Minibinder variants against an HTH asnC-type domain-containing protein

The target was a bacterial HTH asnC-type domain-containing protein.

Target sequence: MKLDKTDHKILKILQKDGRITNAELAKRIGISPPPALDRVRKLERNKVIKKYAALVDPAAVGIETFTFVEVTLLRHGKEAVIEFLEAVMKIKEVMECHHITGDADFLLKIAAKNIPAYEDLVLHQLTELPNIQHLKTMVVLSTPKSETALNIDTPKDK

Starting binder: QNPSAVIFDQDQEYVRELAKTKKGRKIIRLMIKLLGYSAEKLKKKDGSKKIEKKYKKAAKKLEKLLNQ

Backbone model:
């Protein structure tokens, strides 16, 4: 799908206010409501907008512990990597799983209620993960910045 | 060096072998508990004296279990 300037404006606004009304969105992007709605629906159909979701304050729901875990695999063949990934996808506490460059193979972001819950996660789930040689766990001390909005920049008419 | 500095770095085979026994699982819990207390110390919150006591108590328990 090819995006124009108006599509970029829509994405910028929606990334910050996903509950904006179509009328207000149309006003802010300088077109009437029917074509604004059509554009939003096209962005959704084409998965340029992947989904809408609320961002929840972890403290408000009792989530106190975040860790990053660097994973070094034993074997790097395709089937062995898939085995690891399939197991990781089943662990609800794993919020993110990134294949990275450097000394480690993957970087996980984990959210747990607290340290006792993290102890249980390690004992009952992380020890069961296949194809792991080594884990390196780093506890998040604070998160001074957490931004979901992409910096959408448009060169003039490119 | 800062070996207690919020890093838990282990071979998976070692942790898997520990997890097979009640003693080993207690060792794993203490290691993770120490990681948590170390993080709290670095946050410099009120009550750091309490966290230091918890850290020392857990560290002593861990040492005993590792040495029998």
């Amino acid at each position: 799908m090819k995006l124009d300037k108006t599509d970029h404006k829509i994405l910028k606004i929606l990334q910050k206010d996903g509950r904006i009304t179509n009328a207000e969105l149309a006003k802010r992007i300088g077109i009437s409501p029917p074509p604004a709605l059509d554009r939003v629906r096209k962005l959704e159909r084409n998965k340029v907008i992947k989904k809408y979701a609320a961002l929840v304050d972890p403290a408000a729901v009792g989530i106190e512990t975040f860790t990053f875990v660097e994973v070094t695999l034993l074997r790097h063949g395709k089937e062995a990597v898939i085995e690891f990934l399939e197991a990781v996808m089943k662990i609800k506490e794993v919020m993110e799983c990134h294949h990275i460059t450097g000394d480690a193979d993957f970087l996980l972001k984990i959210a747990a209620k607290n340290i006792p819950a993290y102890e249980d996660l390690v004992l009952h789930q992380l020890t069961e993960l296949p194809n792991i040689q080594h884990l390196k766990t780093m506890v998040v001390l604070s998160t001074p910045k957490s931004e979901t909005a992409l910096n959408i920049d448009t060169p003039k008419d490119k | 060096q800062n070996p207690s500095a919020v890093i838990f770095d282990q071979d998976q085979e070692y942790v898997r072998e520990l997890a097979k026994t009640k003693k080993g699982r207690k060792i794993i819990r203490l290691m993770i508990k120490l990681l948590g207390y170390s993080a709290e110390k670095l946050k410099k919150k009120d009550g750091s004296k309490k966290i230091e006591k918890k850290y020392k108590k857990a560290a002593k328990k861990l040492e005993k279990l590792l040495n029998q």

All structures were computed, and effects on binding were judged by a model's score for the interface rather than measured.

The first variant made the binder replacements Q12M and V15L in helix 1. Q12 had rested against target I132 and hydrogen-bonded to the backbone of L126 and Q133, while V15 grazed target T127. The pair was predicted to improve binding and became the incumbent. M12 gave up the L126 bond, kept the backbone pairing with Q133, and nestled among target T127, I132, Q133 and L135. L15 brushed target T127 and L135. Broader nonpolar packing probably helped, though neither replacement was tested alone.

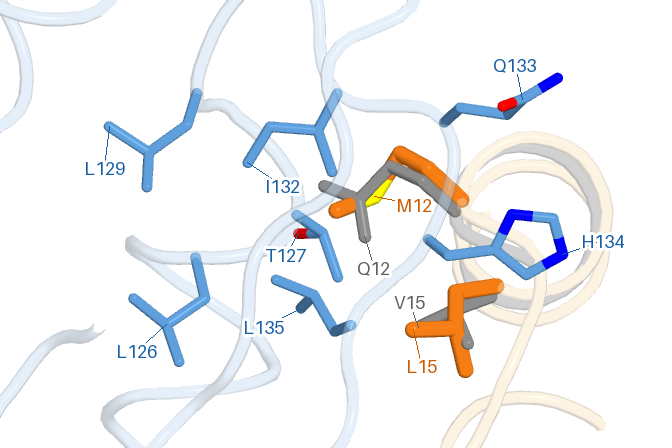
Q12M and V15L near target T127, I132, Q133 and L135, with old side chains gray, new ones orange and target residues blue. The close-ups each come from a single predicted structure, whose polar contacts are dashed; a bond that most other predictions lack is treated as absent in the text.

Next came F8M and L15F. F8, in the binder's strand, had met target T137 through both packing and a backbone hydrogen bond, and L15 had lightly touched target T127 and L135. The modelled interaction got much weaker. No reliable pose emerged, so contacts could not explain the loss.

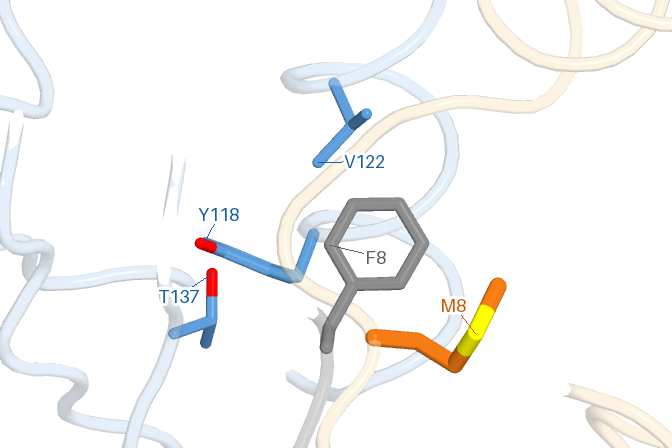
F8M overlaid on the earlier pose, beside target Y118, V122 and T137.

F8I was paired with G36N, changing the ring against target T137 and a helix 2 glycine that skimmed target I115. This variant was far inferior by the score. I8 kept the backbone bond to T137 but no longer packed there, while N36 leaned on I115. The shorter, branched isoleucine may have left the ring's space unfilled, or a polar asparagine may have been a poor neighbor for I115.

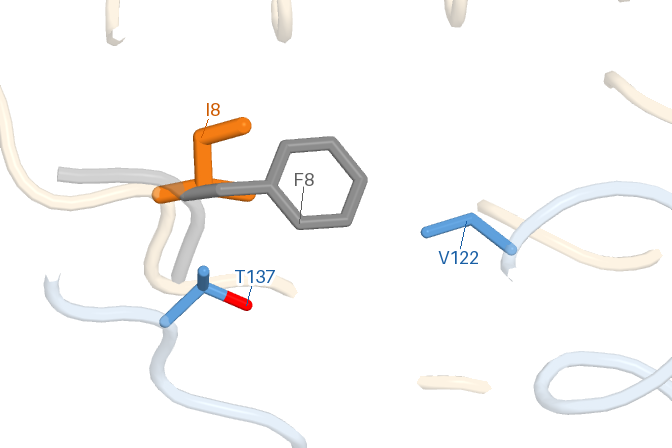
F8I with target V122 and T137.

Another variant combined D9M with L15F. D9 had lain against target K136, and L15 at the edge of target T127 and L135. The replacements were predicted to impair binding severely, and the binder could not be placed with confidence. L15F had now appeared in two large losses, which cast suspicion on its bulk without isolating it.

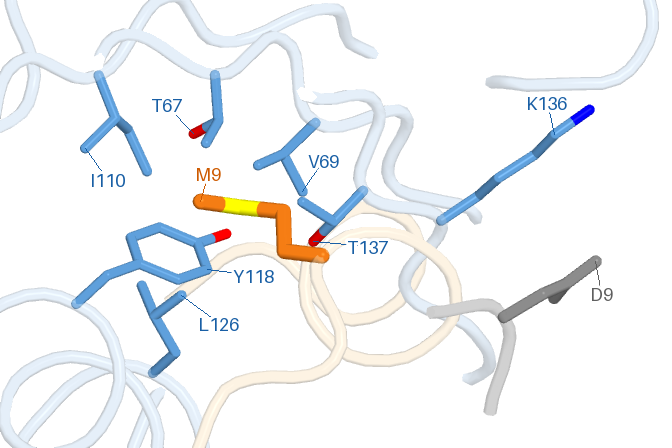
D9M superimposed on the earlier pose, with target residues including Y118, K136 and T137.

L15H and R29E altered both helices. L15 had made only glancing contacts, whereas R29 had packed against target E119 and L123 and formed salt bridges with E119 and D120. The score put this variant far below the incumbent. Its pose was uncertain, but a glutamate facing two target carboxylates would be expected to turn attraction into repulsion.

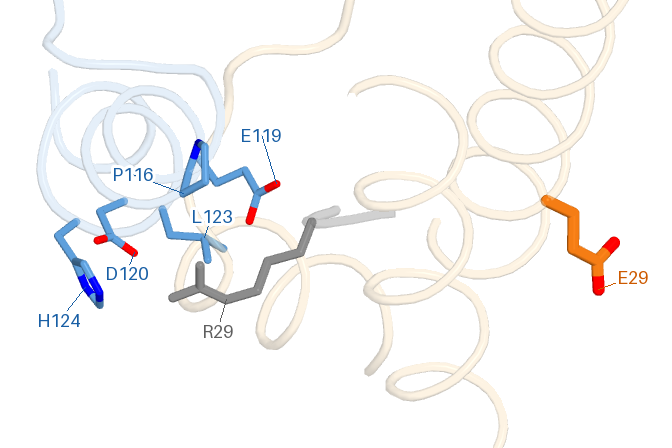
R29E laid onto the earlier pose, near target E119, D120 and L123.

A19K and L35M followed. A19 had no consistent contact with the target, and L35 had sat against target T137 and V139. The modelled interaction got stronger, and both replacements were carried forward. K19 formed a salt bridge with target E128 and hydrogen bonds to T127 and the backbone of L123. M35 retained the leucine's partners and added target Y118, which binder I32 stopped packing against. The gain could have come from the lysine's charge and length, the methionine's flexible reach, or both.

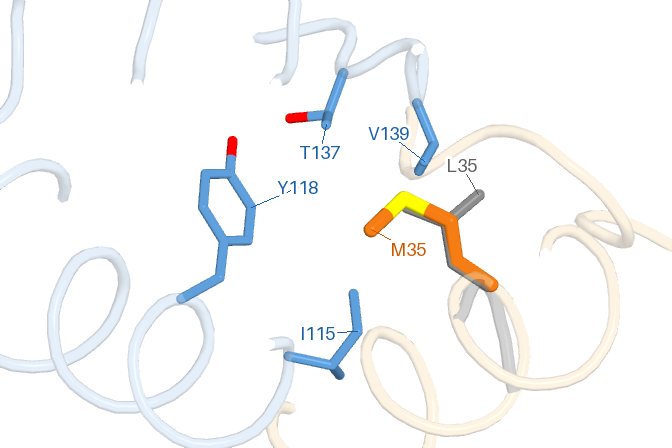
L35M among target I115, Y118, T137 and V139.

On this new incumbent, F8L and I28L were tried. F8 had packed against target V122 and T137, and I28 against target L123. A large impairment of binding was predicted. Both positions stayed hydrophobic, so side-chain shape may have mattered, but there was no trustworthy pose to confirm it.

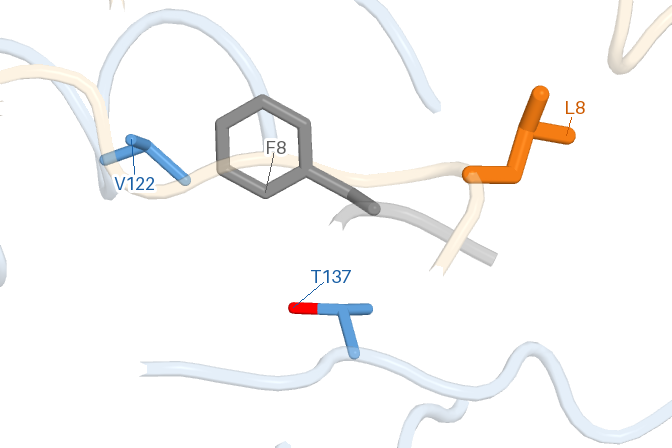
F8L placed on the earlier pose, next to target V122 and T137.

R16P and K19Y replaced two basic residues in helix 1. R16 had hydrogen-bonded to the target backbone at T127 and L129, and K19 had engaged target L123, T127 and E128. By the score, the variant was greatly inferior. Its placement was unresolved, although proline tends to disrupt helices and cannot donate arginine's hydrogen bonds, and tyrosine lacks the charge to pair with E128.

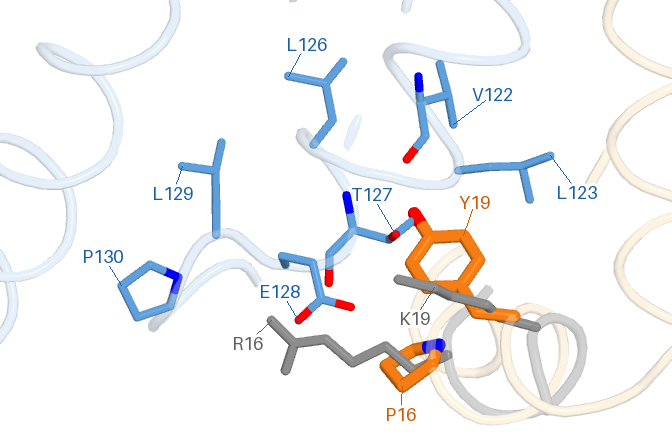
R16P and K19Y overlaid on the earlier pose, near target L123, T127, E128 and L129.

F8L and D9E changed neighbors in the strand. F8 had covered target V122 and T137, while D9 had hydrogen-bonded to target H134 and rested on K136. The modelled interaction weakened sharply, leaving no dependable contacts to interpret. Loss of the phenylalanine ring was again a plausible contributor.

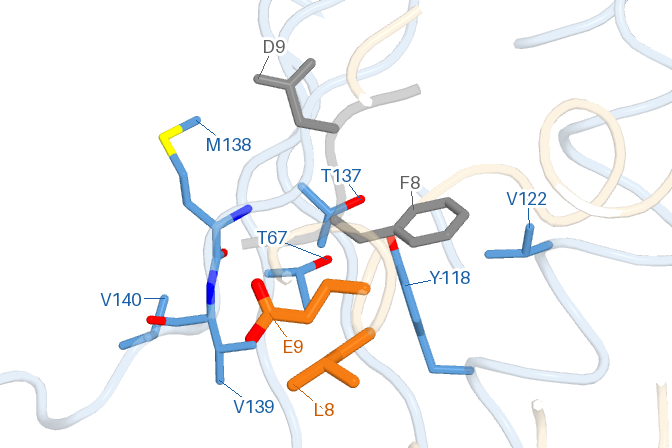
F8L and D9E on the earlier pose, with target residues including V122, T137 and M138.

The next replacements were I7T and M12R. I7 had skimmed target K136, T137 and M138, and M12 had packed among target T127, I132, Q133 and L135. Together they were predicted to impair binding greatly. T7 remained peripheral. R12 hydrogen-bonded to the target backbone at T127, L129 and I132 but lost the packing with T127 and L135, and binder R16 lost its bond to L129. The new bonds apparently did not make up for the lost packing and competition between the arginines.

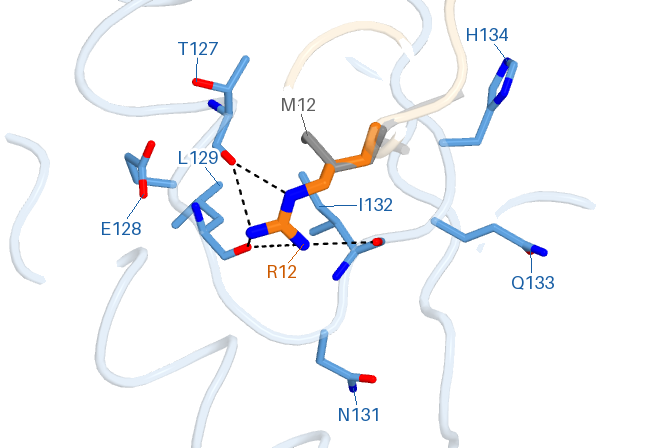
M12R beside target T127, L129, I132 and Q133.

D9E was then combined with L15A. D9 had contacted target H134 and K136, and L15 in this incumbent lay against target T127. The variant was inferior by the score. E9 kept the aspartate's contacts and added packing with H134, but A15 had no steady partner, and binder F8 lost its packing with target V122. Shortening the leucine seemed the likelier cause.

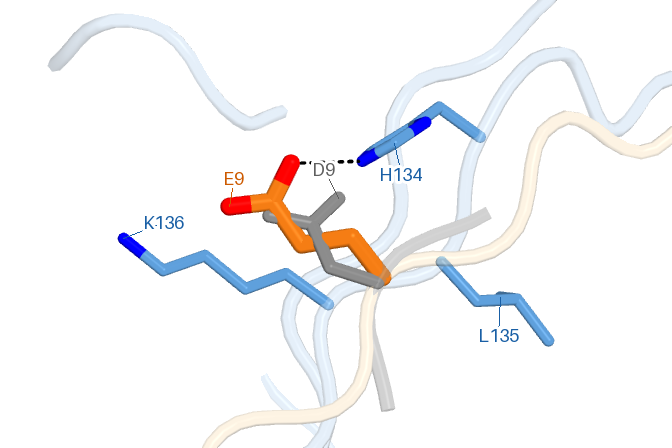
D9E with target H134, L135 and K136.

M12Y and K43M replaced the methionine lying between target T127 and L135 and a lysine resting on target L141. Predicted binding became far weaker. M43 still met L141. Y12 preserved the methionine's packing and added hydrogen bonds to the target backbone from L126 through L129, while binder R16 again lost its L129 bond. Crowding of R16 was possible, but the contacts did not readily explain so large a drop.

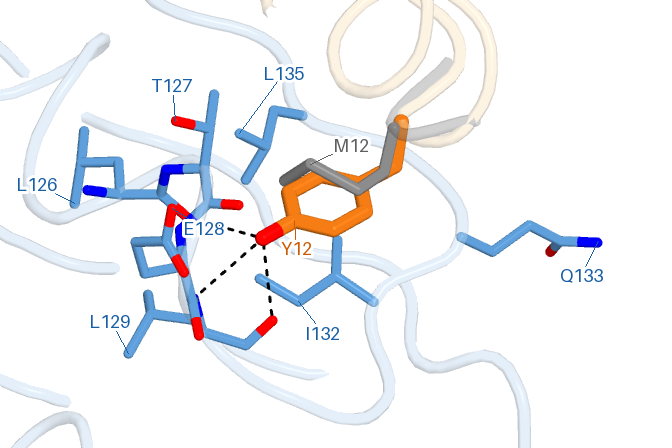
M12Y among target L126, T127, E128, L129, I132 and L135.

Another variant joined D9E to the reversion M35L. D9 had engaged target H134 and K136, and M35 had spanned target Y118, T137 and V139. It proved far inferior by the score and gave no convincing pose. Losing the reach to Y118 may have contributed, but E9 and L35 had each appeared in designs with a defined pose, so the size of the loss went unexplained.

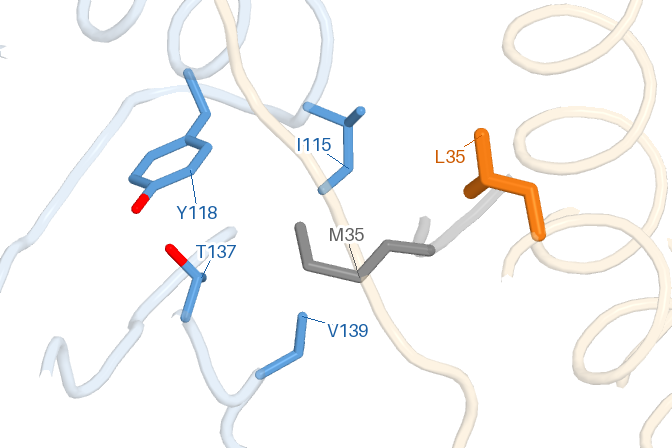
M35L superimposed on the earlier pose, near target Y118, T137 and V139.

V6A and K43R came next. V6, in a binder loop, had just reached target T137 and V139, and K43 had lain against target L141. These replacements were predicted to improve binding, and the variant became the incumbent. A6 made only light contacts. R43 kept the L141 packing and added hydrogen bonds to the target backbone at V140 and L141. Arginine's combination of a nonpolar stem and a hydrogen-bonding tip was the likely benefit, though a contribution from A6 could not be excluded.

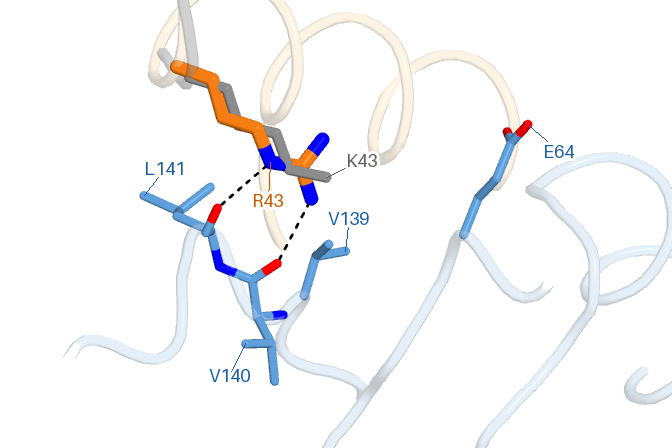
K43R with target E64, V139, V140 and L141.

G36L and R43F were made in helix 2, where G36 had grazed target I115 and R43 had bonded to target V140 and L141. The modelled interaction got weaker. L36 packed against target T65, I115, Y118 and V139, and F43 against target L141 and S142. However, the arginine's hydrogen bonds disappeared, as did the packing of binder F8 and L42. The added bulk may have made new contacts at the expense of established ones.

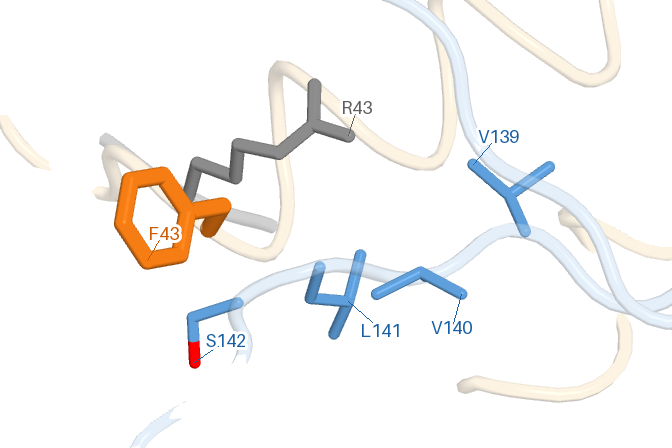
R43F beside target V139, V140, L141 and S142.

K19L and G36Y replaced the lysine bonded to target L123, T127 and E128 and the glycine near target I115. The pair was predicted to impair binding. L19 packed against L123 and T127 without the polar bonds, and Y36 lay on I115. Binder F8 lost its packing with target V122, and binder M35 with target Y118. Both the missing salt bridge and the bulk at position 36 were plausible costs.

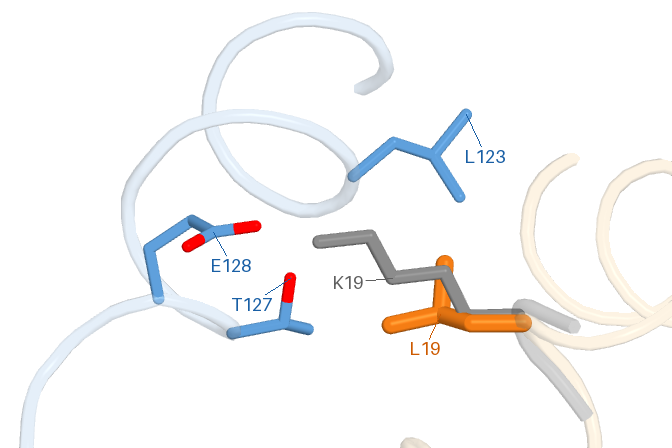
K19L with target L123, T127 and E128.

F8I was tried with D11M. F8 had rested on target V122 and T137, and D11 had hydrogen-bonded to target H134. The incumbent was far superior by the score. The variant had no reliable pose, though the result fitted a need for the ring, for a polar partner to H134, or for both.

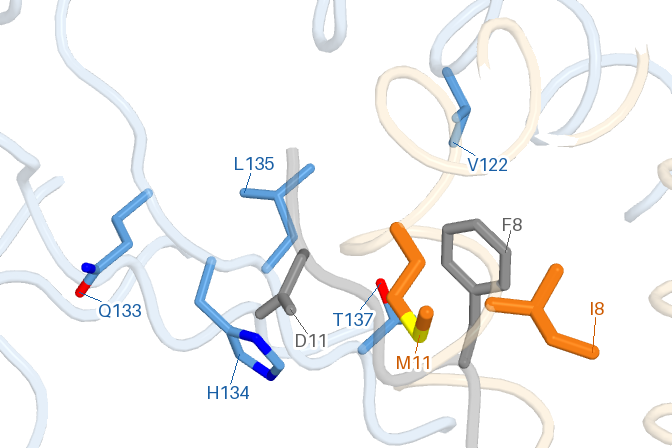
F8I and D11M laid onto the earlier pose, near target V122, H134 and T137.

A6L and D11K changed the alanine that brushed target T137, M138 and V139 and the aspartate bonded to target H134. The modelled interaction became much weaker. Neither new residue held a steady contact, and binder Q10 lost its backbone hydrogen bond to H134. Reversing the charge at position 11 may have unsettled the bonding around that histidine, although the larger loop residue could also have mattered.

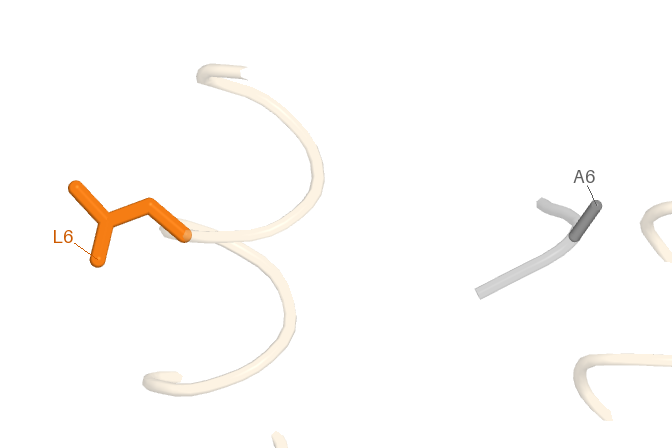
A6L with the old binder laid onto the new pose and no target residue near enough to draw.

The best design overall carried V6A, Q12M, V15L, A19K, L35M and K43R. It was far superior to the start by the score, and its interface was confidently predicted.

Final binder: QNPSAAIFDQDMEYLRELKKTKKGRKIIRLMIKLMGYSAEKLRKKDGSKKIEKKYKKAAKKLEKLLNQ

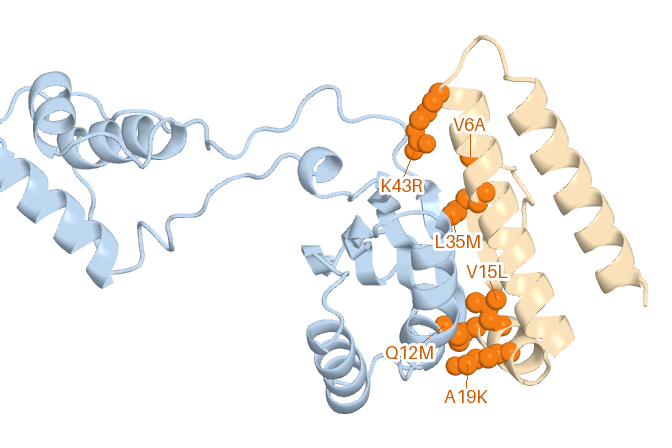
The final complex, with the target pale blue, the binder pale orange and side chains that differ from the start as orange spheres.

The predictions favored a binder whose backbone at positions 8, 10 and 12 paired with target T137, L135 and Q133. Along that stretch they preferred phenylalanine at 8 against target V122 and T137, aspartates at 9 and 11 for target H134, and a flexible, nonpolar methionine at 12. Binder L15, I28, I32 and M35 extended the packing over target T127, L123, V122 and Y118. Long basic side chains suited the surrounding acids and exposed backbone: binder K19 for target E128, R29 and K33 for target E119, and arginines at 16 and 43 for the target backbone around L129 and L141.

Since replacements always came in pairs, these individual preferences remained inferences. The predictions disfavored variants that removed the ring at binder position 8, put arginine or tyrosine at 12, placed a ring or alanine at 15, introduced proline at 16 or an acid at 29, removed the charge at 19 or 43, or enlarged G36. Extra contacts tended to be favored only when the strand's packing and the existing polar anchors survived.